# A minibinder against an Smr domain-containing protein from Fagaceae

Target sequence: MTDKSLSLWRTRIIAEMMDTRKLSECELDDVYKFHRKDAQKMIRTVSQYSRAANDAYRRGDCVSGHHYSLMAQEAQFVANCLNARAATEIFKSVNRTDDLWRLDLHGLHANEAIRALQCRLQQIELSGQRPKPLEVITGRGKHSRGAPVIPAAVTNYLKECRYRFYELRSGAIAVRPKFVELK

Starting binder: DFVEKIKSFSKDSDELVELLAEALESAGIPLSDEDRGEVRSLIAEILPDNGIEEISESDLRRIFRKVIRLFSR

In silico complex, binder last:
């Protein structure tokens, strides 16, 4: 057996662990941390530059203030790049490619979750398949401080877009797709 | 460093365009196919033939600043 064969076997085992209908909440938290750590570091860097900019402006040093503000802006854009990649990898970790009718939003930020929901509903509505409820796994926000962000964002989006939905269980809702009407 | 991370996610300029488009879309700035073409043109001005492997930190910062300016008003 070659090193390539062993590497492929390990890759397959890792992929099966990341195929996610059986992941525990601990494993989901580890998936989030694994994919988001670089973005979180960059967000701390944004905060450092923002504070440095504010301190420079307070002392009247506008040249340094503008310099640090530019660095914060660049760091924020890098953090956005890192989070965009992380969102893709987390989505692949928690969802199956062959199940159109289940959408797991664990580990996504609210804006990412809404984009994923919007895209899935559009995909379903254009698919021509017989409509049935889409199961949306929002999680319970157990690791958030304060109100759960994903469940509130999802329900607000569905209300604004006039989707019918109901709670399946804590952390999951059923959404009725809309029909495309031919006239 | 963020340069090495960006290079690890983007093996050619097509992948860099998609990464930047995803970052803009997550910030609430949706990109048309025409907008993606503009991003590709900005990258090509800075990296005409070398691909991303030879990108310097200053070149990547220039790309980021141009992209941010183009789509931030």
């Amino acid at each position: 057996m070659t090193d390539k064969s062993l590497s492929l076997w390990r890759t397959r085992i890792i992929a099966e662990m990341m195929d996610t209908r059986k992941l525990s909440e601990c494993e989901l938290d580890d998936v989030y941390k694994f994919h988001r750590k670089d973005a979180q570091k960059m967000i701390r860097t944004v905060s450092q530059y923002s504070r440095a900019a504010n301190d420079a402006y307070r002392r009247g040093d506008c040249v340094s203030g503008h310099h640090y503000s530019l660095m914060a802006q660049e760091a924020q854009f890098v953090a956005n790049c890192l989070n965009a990649r992380a969102a893709t990898e987390i989505f692949k970790s928690v969802n199956r490619t062959d199940d159109l009718w289940r959408l797991d939003l664990h580990g996504l930020h609210a804006n990412e979750a809404i984009r994923a929901l919007q895209c899935r509903l559009q995909q379903i509505e254009l698919s021509g398949q017989r409509p049935k409820p889409l199961e949306v796994i929002t999680g319970r926000g157990k690791h958030s401080r304060g109100a759960p962000v994903i469940p509130a964002a999802v329900t607000n989006y569905l209300k604004e877009c006039r989707y019918r939905f109901y709670e399946l269980r804590s952390g999951a809702i059923a959404v009725r797709p809309k029909f495309v009407e031919l006239k | 460093d963020f340069v090495e991370k960006i290079k690890s996610f983007s093996k050619d300029s097509d992948e860099l365009v998609e990464l930047l488009a995803e970052a803009l879309e997550s910030a609430g700035i949706p990109l048309s196919d025409e907008d993606r073409g503009e991003v590709r043109s900005l990258i090509a001005e800075i990296l005409p033939d070398n691909g991303i492997e030879e990108i310097s930190e200053s070149d990547l910062r220039r790309i980021f600043r141009k992209v941010i300016r183009l789509f931030s008003r």

All structures and binding effects here are computed estimates that only experiments could confirm.

## Helix 2 and its neighbours

The first step, S26Q, gave what was predicted to be a far better binder. The binder's Ser26 had made only a backbone hydrogen bond to target Asn111. Gln26 lay against target Asn80, Asn83 and Ala84 and hydrogen-bonded to Asn111 and Glu112, and the pose shifted. The longer amide probably helped by bridging two target helices, and this design became the running best.

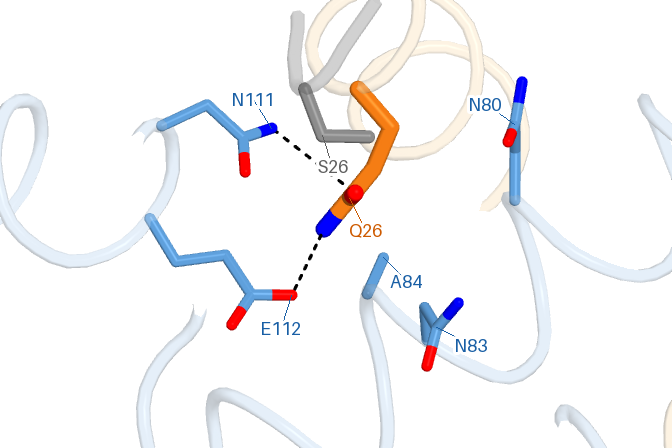
S26Q, with the old side chain gray, the new one orange, and target Asn80, Asn83, Ala84, Asn111 and Glu112 blue. Only one of the repeated predictions is pictured each time, with dashes for its possible hydrogen bonds; only those that persist from model to model count as bonds in the text.

When E22K/A27V was introduced, predicted binding weakened sharply. Binder Glu22 and Ala27 had only grazed target Ala84 and Asn80, respectively, yet the variant had no reliable pose. Such light contacts did not explain the loss, and the pair was dropped.

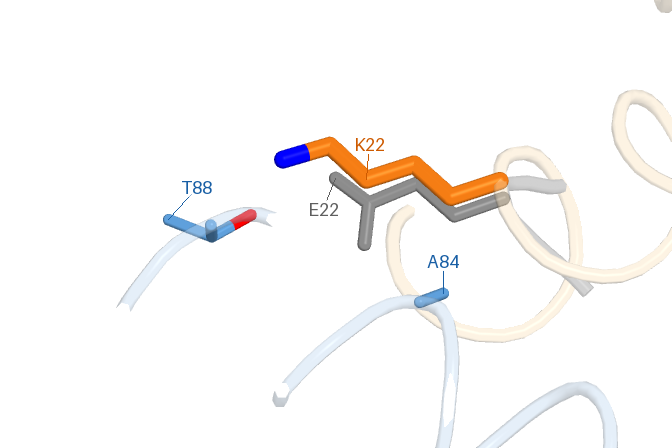
E22K near target Ala84 and Thr88, with the variant laid onto the earlier pose.

With F9A/Q26T/F64L applied, computed binding fell steeply, and the binder could not be placed with confidence. Its Phe9 had rested on target Leu82 and Arg85, and its Phe64 on target Phe77 and Val78. Removing both rings while shortening Gln26 plausibly gave up too much surface at once.

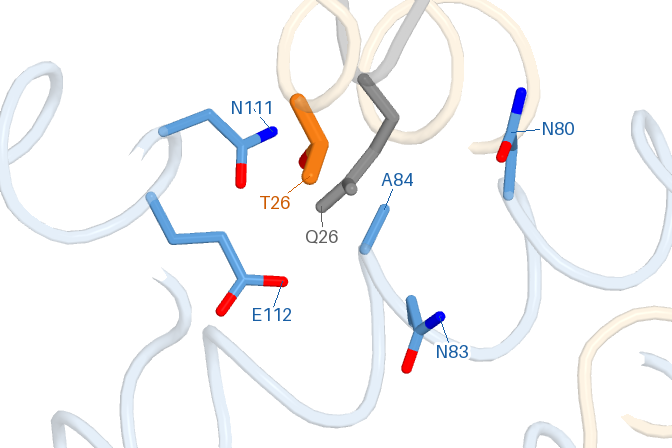
Q26T laid onto the earlier pose, beside target Asn80, Asn83, Ala84, Asn111 and Glu112.

For F2L/Q26M, the predicted verdict was strongly detrimental. Binder Leu2 kept the contact with target Val78 and added Met42, while binder Met26 retained glutamine's packing but made no hydrogen bonds. Elsewhere, binder Lys5 moved its packing from target Leu82 to Asp38, and binder Val67 left target Phe77. Losing the amide was a likely cause, although it was not tested alone.

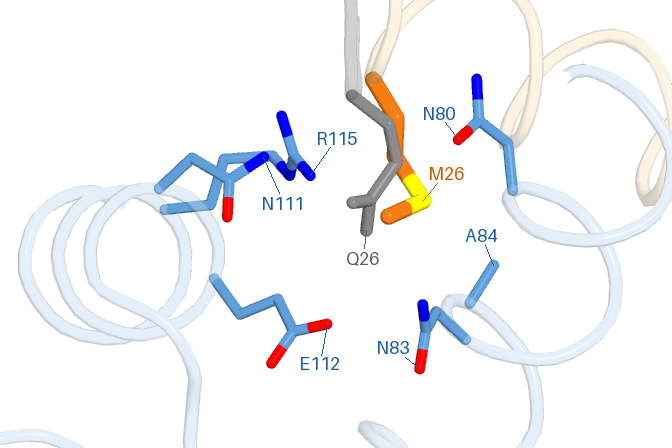
Q26M among target Asn80, Asn83, Ala84, Asn111, Glu112 and Arg115.

## Around target Glu74 and Phe77

R65P was expected to make a much worse binder. The binder's Arg65 had leaned on target Glu74 and formed a salt bridge with it, whereas the variant found no convincing pose. Proline removes the charge and also tends to break helices, so it may have disturbed the rest of binder helix 4.

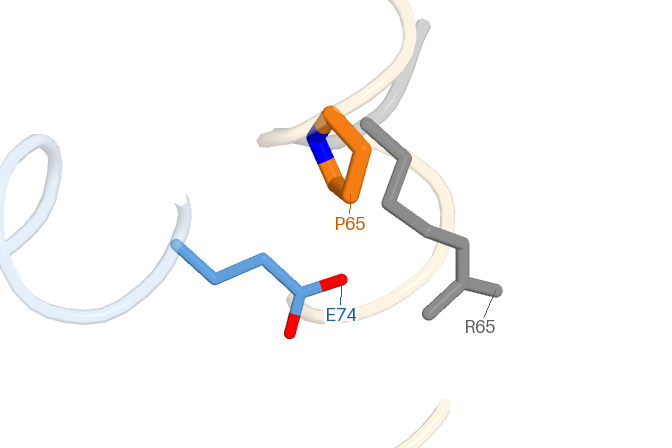
R65P opposite target Glu74, with the variant superposed on the earlier pose.

Introducing L19F/L24V/I68L greatly weakened modelled binding. Binder Leu19 had contacted target Cys81, and binder Leu24 and Ile68 had both met target Phe77. All three stayed hydrophobic, yet the pose became uncertain, which suggested that side-chain shape mattered somewhere in this group.

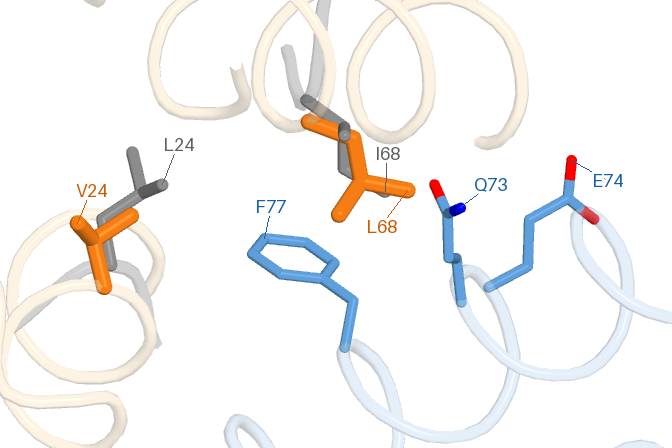
I68L and L24V with target Gln73, Glu74 and Phe77.

Applying A23L/F64Y/I68L sent predicted binding far down. Binder Ala23 had nestled against target Phe77, Asn80 and Cys81, but in the variant's different pose Leu23 met Gln76 and Phe77. Binder Tyr64 kept target Phe77, exchanged Val78 for Gln73 and Glu74, and hydrogen-bonded to Gln73, while binder Leu68 left target Phe77 and merely brushed Leu70. Leucine may have been too large for alanine's site, though the three effects could not be separated.

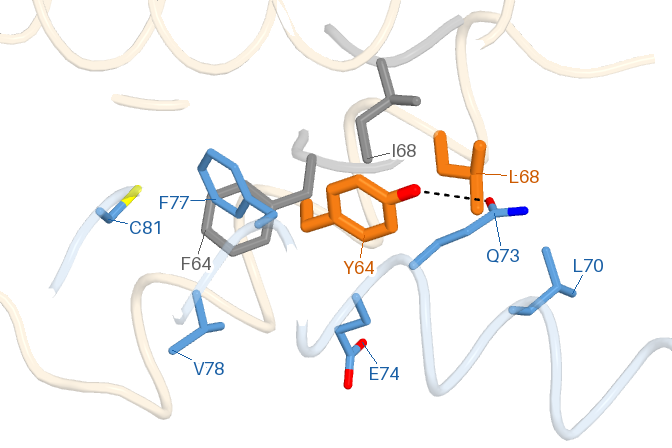
F64Y and I68L with target Leu70, Gln73, Glu74, Phe77, Val78 and Cys81.

The E25L/F64L variant was computed to bind about as well as the running best, and was not kept. Binder Leu25 still touched target Arg115, without glutamate's salt bridge, and binder Leu64 held target Phe77 but lost Val78. Apparently neither the bridge nor the ring was indispensable, unless the two changes offset each other.

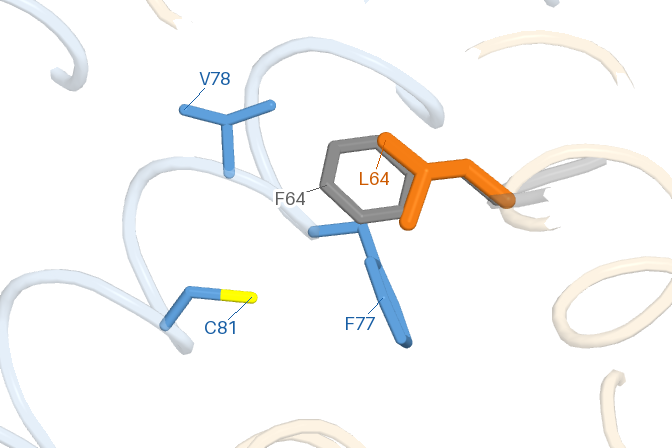
F64L facing target Phe77, Val78 and Cys81.

E22A/F64I gave a predicted better binder and became the running best, with Gln26 retained. Binder Ala22 skimmed target Ala84 as glutamate had, and binder Ile64 contacted target Phe77 but no longer Val78. These contacts did not account for the gain. Alanine's preference for helices or a better fit of isoleucine might have contributed.

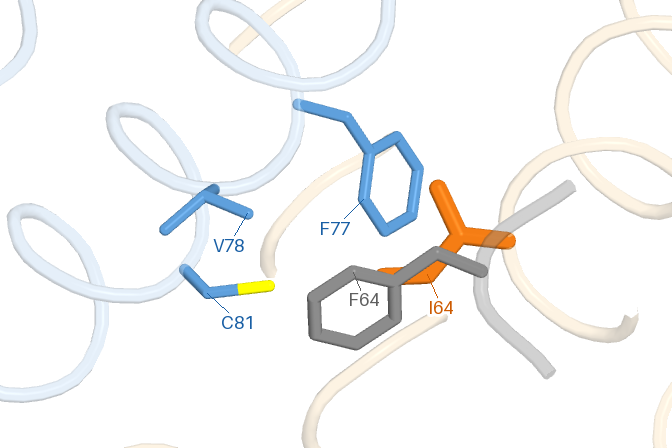
F64I facing target Phe77, Val78 and Cys81.

## Along the face of helix 2

Once Q26S/P48G was introduced, binding was predicted to weaken. Binder Ser26 hydrogen-bonded to target Asn80, but gave up glutamine's packing on Asn80, Asn83 and Ala84 and its bond to Glu112. Binder position 48, in a loop, had no lasting target contact in either form. The result agreed with the first step, although glycine could also have loosened the loop.

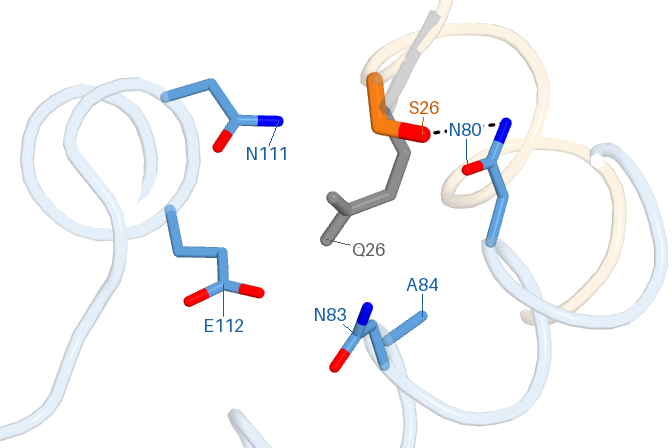
Q26S beside target Asn80, Asn83, Ala84, Asn111 and Glu112.

With E25K/V67F applied, expected binding dropped a long way. Binder Lys25 stayed against target Arg115, replacing a salt bridge with two neighbouring positive charges. Binder Phe67 touched target Phe77 as valine had, and binder Ile68 gained contact with target Glu74. Since a variant with neutral Leu25 had been tolerated, repulsion or the bulk of Phe67 seemed likelier causes than the missing bridge alone.

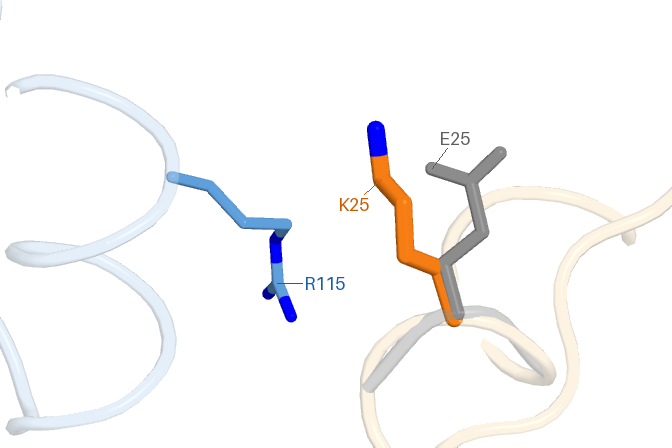
E25K next to target Arg115, with the old binder laid onto the new pose.

For A23E, the computed verdict was severely detrimental, and no dependable pose emerged. The methyl group of binder Ala23 had fitted among target Phe77, Asn80 and Cys81. Glutamate would presumably crowd that site and bury a charge, and the earlier Leu23 variant was also consistent with a shortage of room.

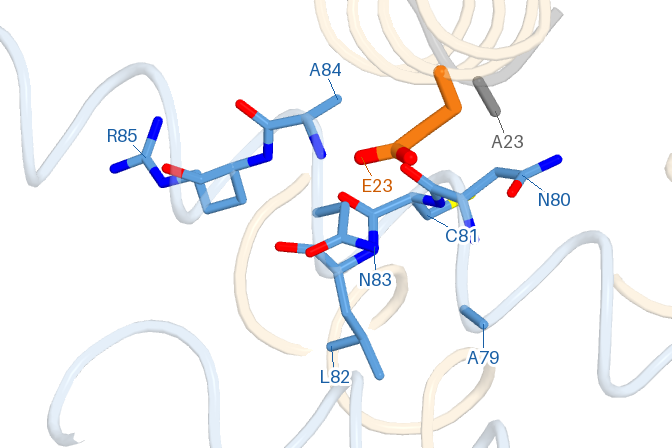
A23E laid onto the earlier pose, against target residues Ala79 through Arg85.

## Helix 1 and the adjoining hydrophobic patch

K5Y/R69V was modelled as a far worse binder. The binder's Lys5 had formed a salt bridge with target Asp38, whereas Tyr5 lay on target Leu82. Neither arginine nor valine at binder position 69 engaged the target steadily. The lost bridge was the more obvious suspect, but valine might also have destabilized helix 4.

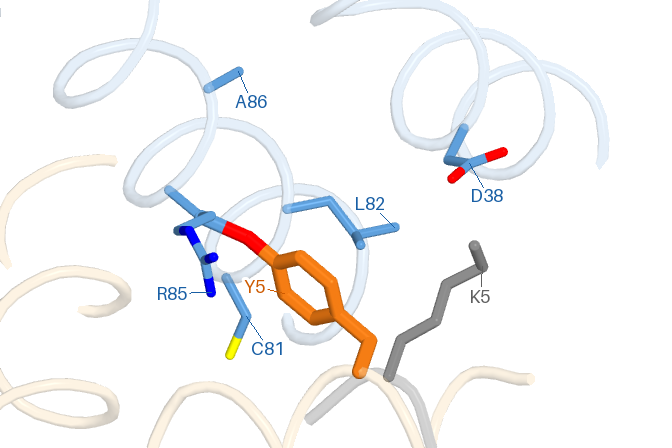
K5Y with target Asp38, Cys81, Leu82, Arg85 and Ala86.

Introducing I6L/F9W/E25D improved predicted binding, and all three substitutions entered the running best. Binder Leu6 lost isoleucine's contact with target Cys81, which binder Phe2 picked up. Binder Trp9 covered target Leu82 and Arg85 as phenylalanine had, and binder Asp25 kept the salt bridge to target Arg115 without the packing. The broader indole may have suited the leucine and arginine beneath it, but no substitution could be credited individually.

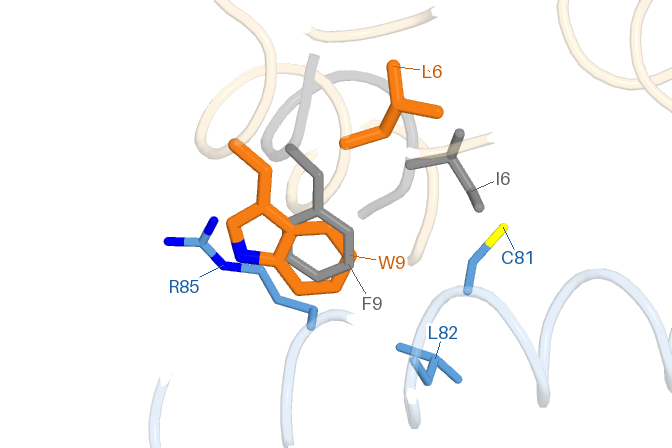
F9W and I6L near target Cys81, Leu82 and Arg85.

When L20M was applied, computed binding stayed roughly flat. Binder Met20 sat against target Phe77 just as leucine had, suggesting that either medium-sized hydrophobic side chain could serve there. The running best kept its leucine.

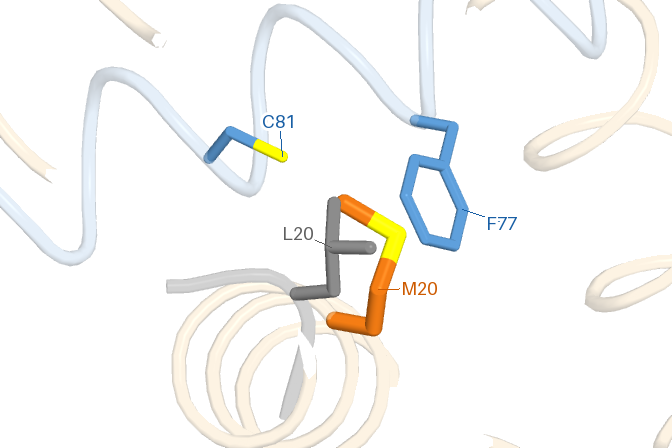
L20M beside target Phe77 and Cys81.

## The whole interface

The best design overall carried I6L/F9W/E22A/E25D/S26Q/F64I. It was predicted to bind far better than the starting binder, with a confidently modelled interface.

Final binder: DFVEKLKSWSKDSDELVELLAAALDQAGIPLSDEDRGEVRSLIAEILPDNGIEEISESDLRRIIRKVIRLFSR

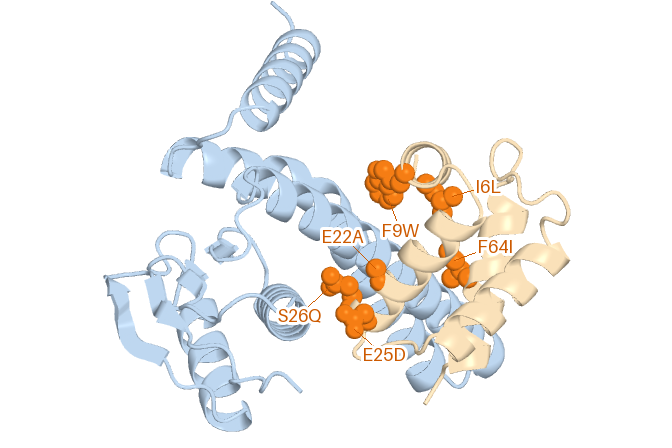
The final complex, with the target pale blue, the binder pale orange, and side chains that differ from the start as orange spheres.

The predictions favored a closely fitted hydrophobic surface around target Phe77 and Cys81, supplied by binder Leu19, Leu20, Ala23, Leu24, Ile64, Val67 and Ile68. Position 23 appeared to need a small side chain, whereas position 20 accepted methionine and position 64 did not require a ring. Binder Phe2 and Trp9 extended this surface with aromatic side chains over target Val78, Cys81, Leu82 and Arg85.

Among the polar contacts, the clearest predicted preference was for glutamine at binder position 26, long enough to lie along target Asn80, Asn83 and Ala84 while hydrogen-bonding to Glu112. Variants with serine, threonine or methionine there all fared worse. The favored charges complemented the target's, with binder Lys5 opposite target Asp38, binder Arg61 and Arg65 opposite target Glu74, and an acid at binder position 25, perhaps dispensable, opposite target Arg115.

The predictions argued most directly against glutamate at binder position 23 and proline at 65. With less certainty, because the substitutions came in groups, they also discouraged a positive charge at 25, the loss of Lys5, and reshaping several of the side chains around target Phe77 at once.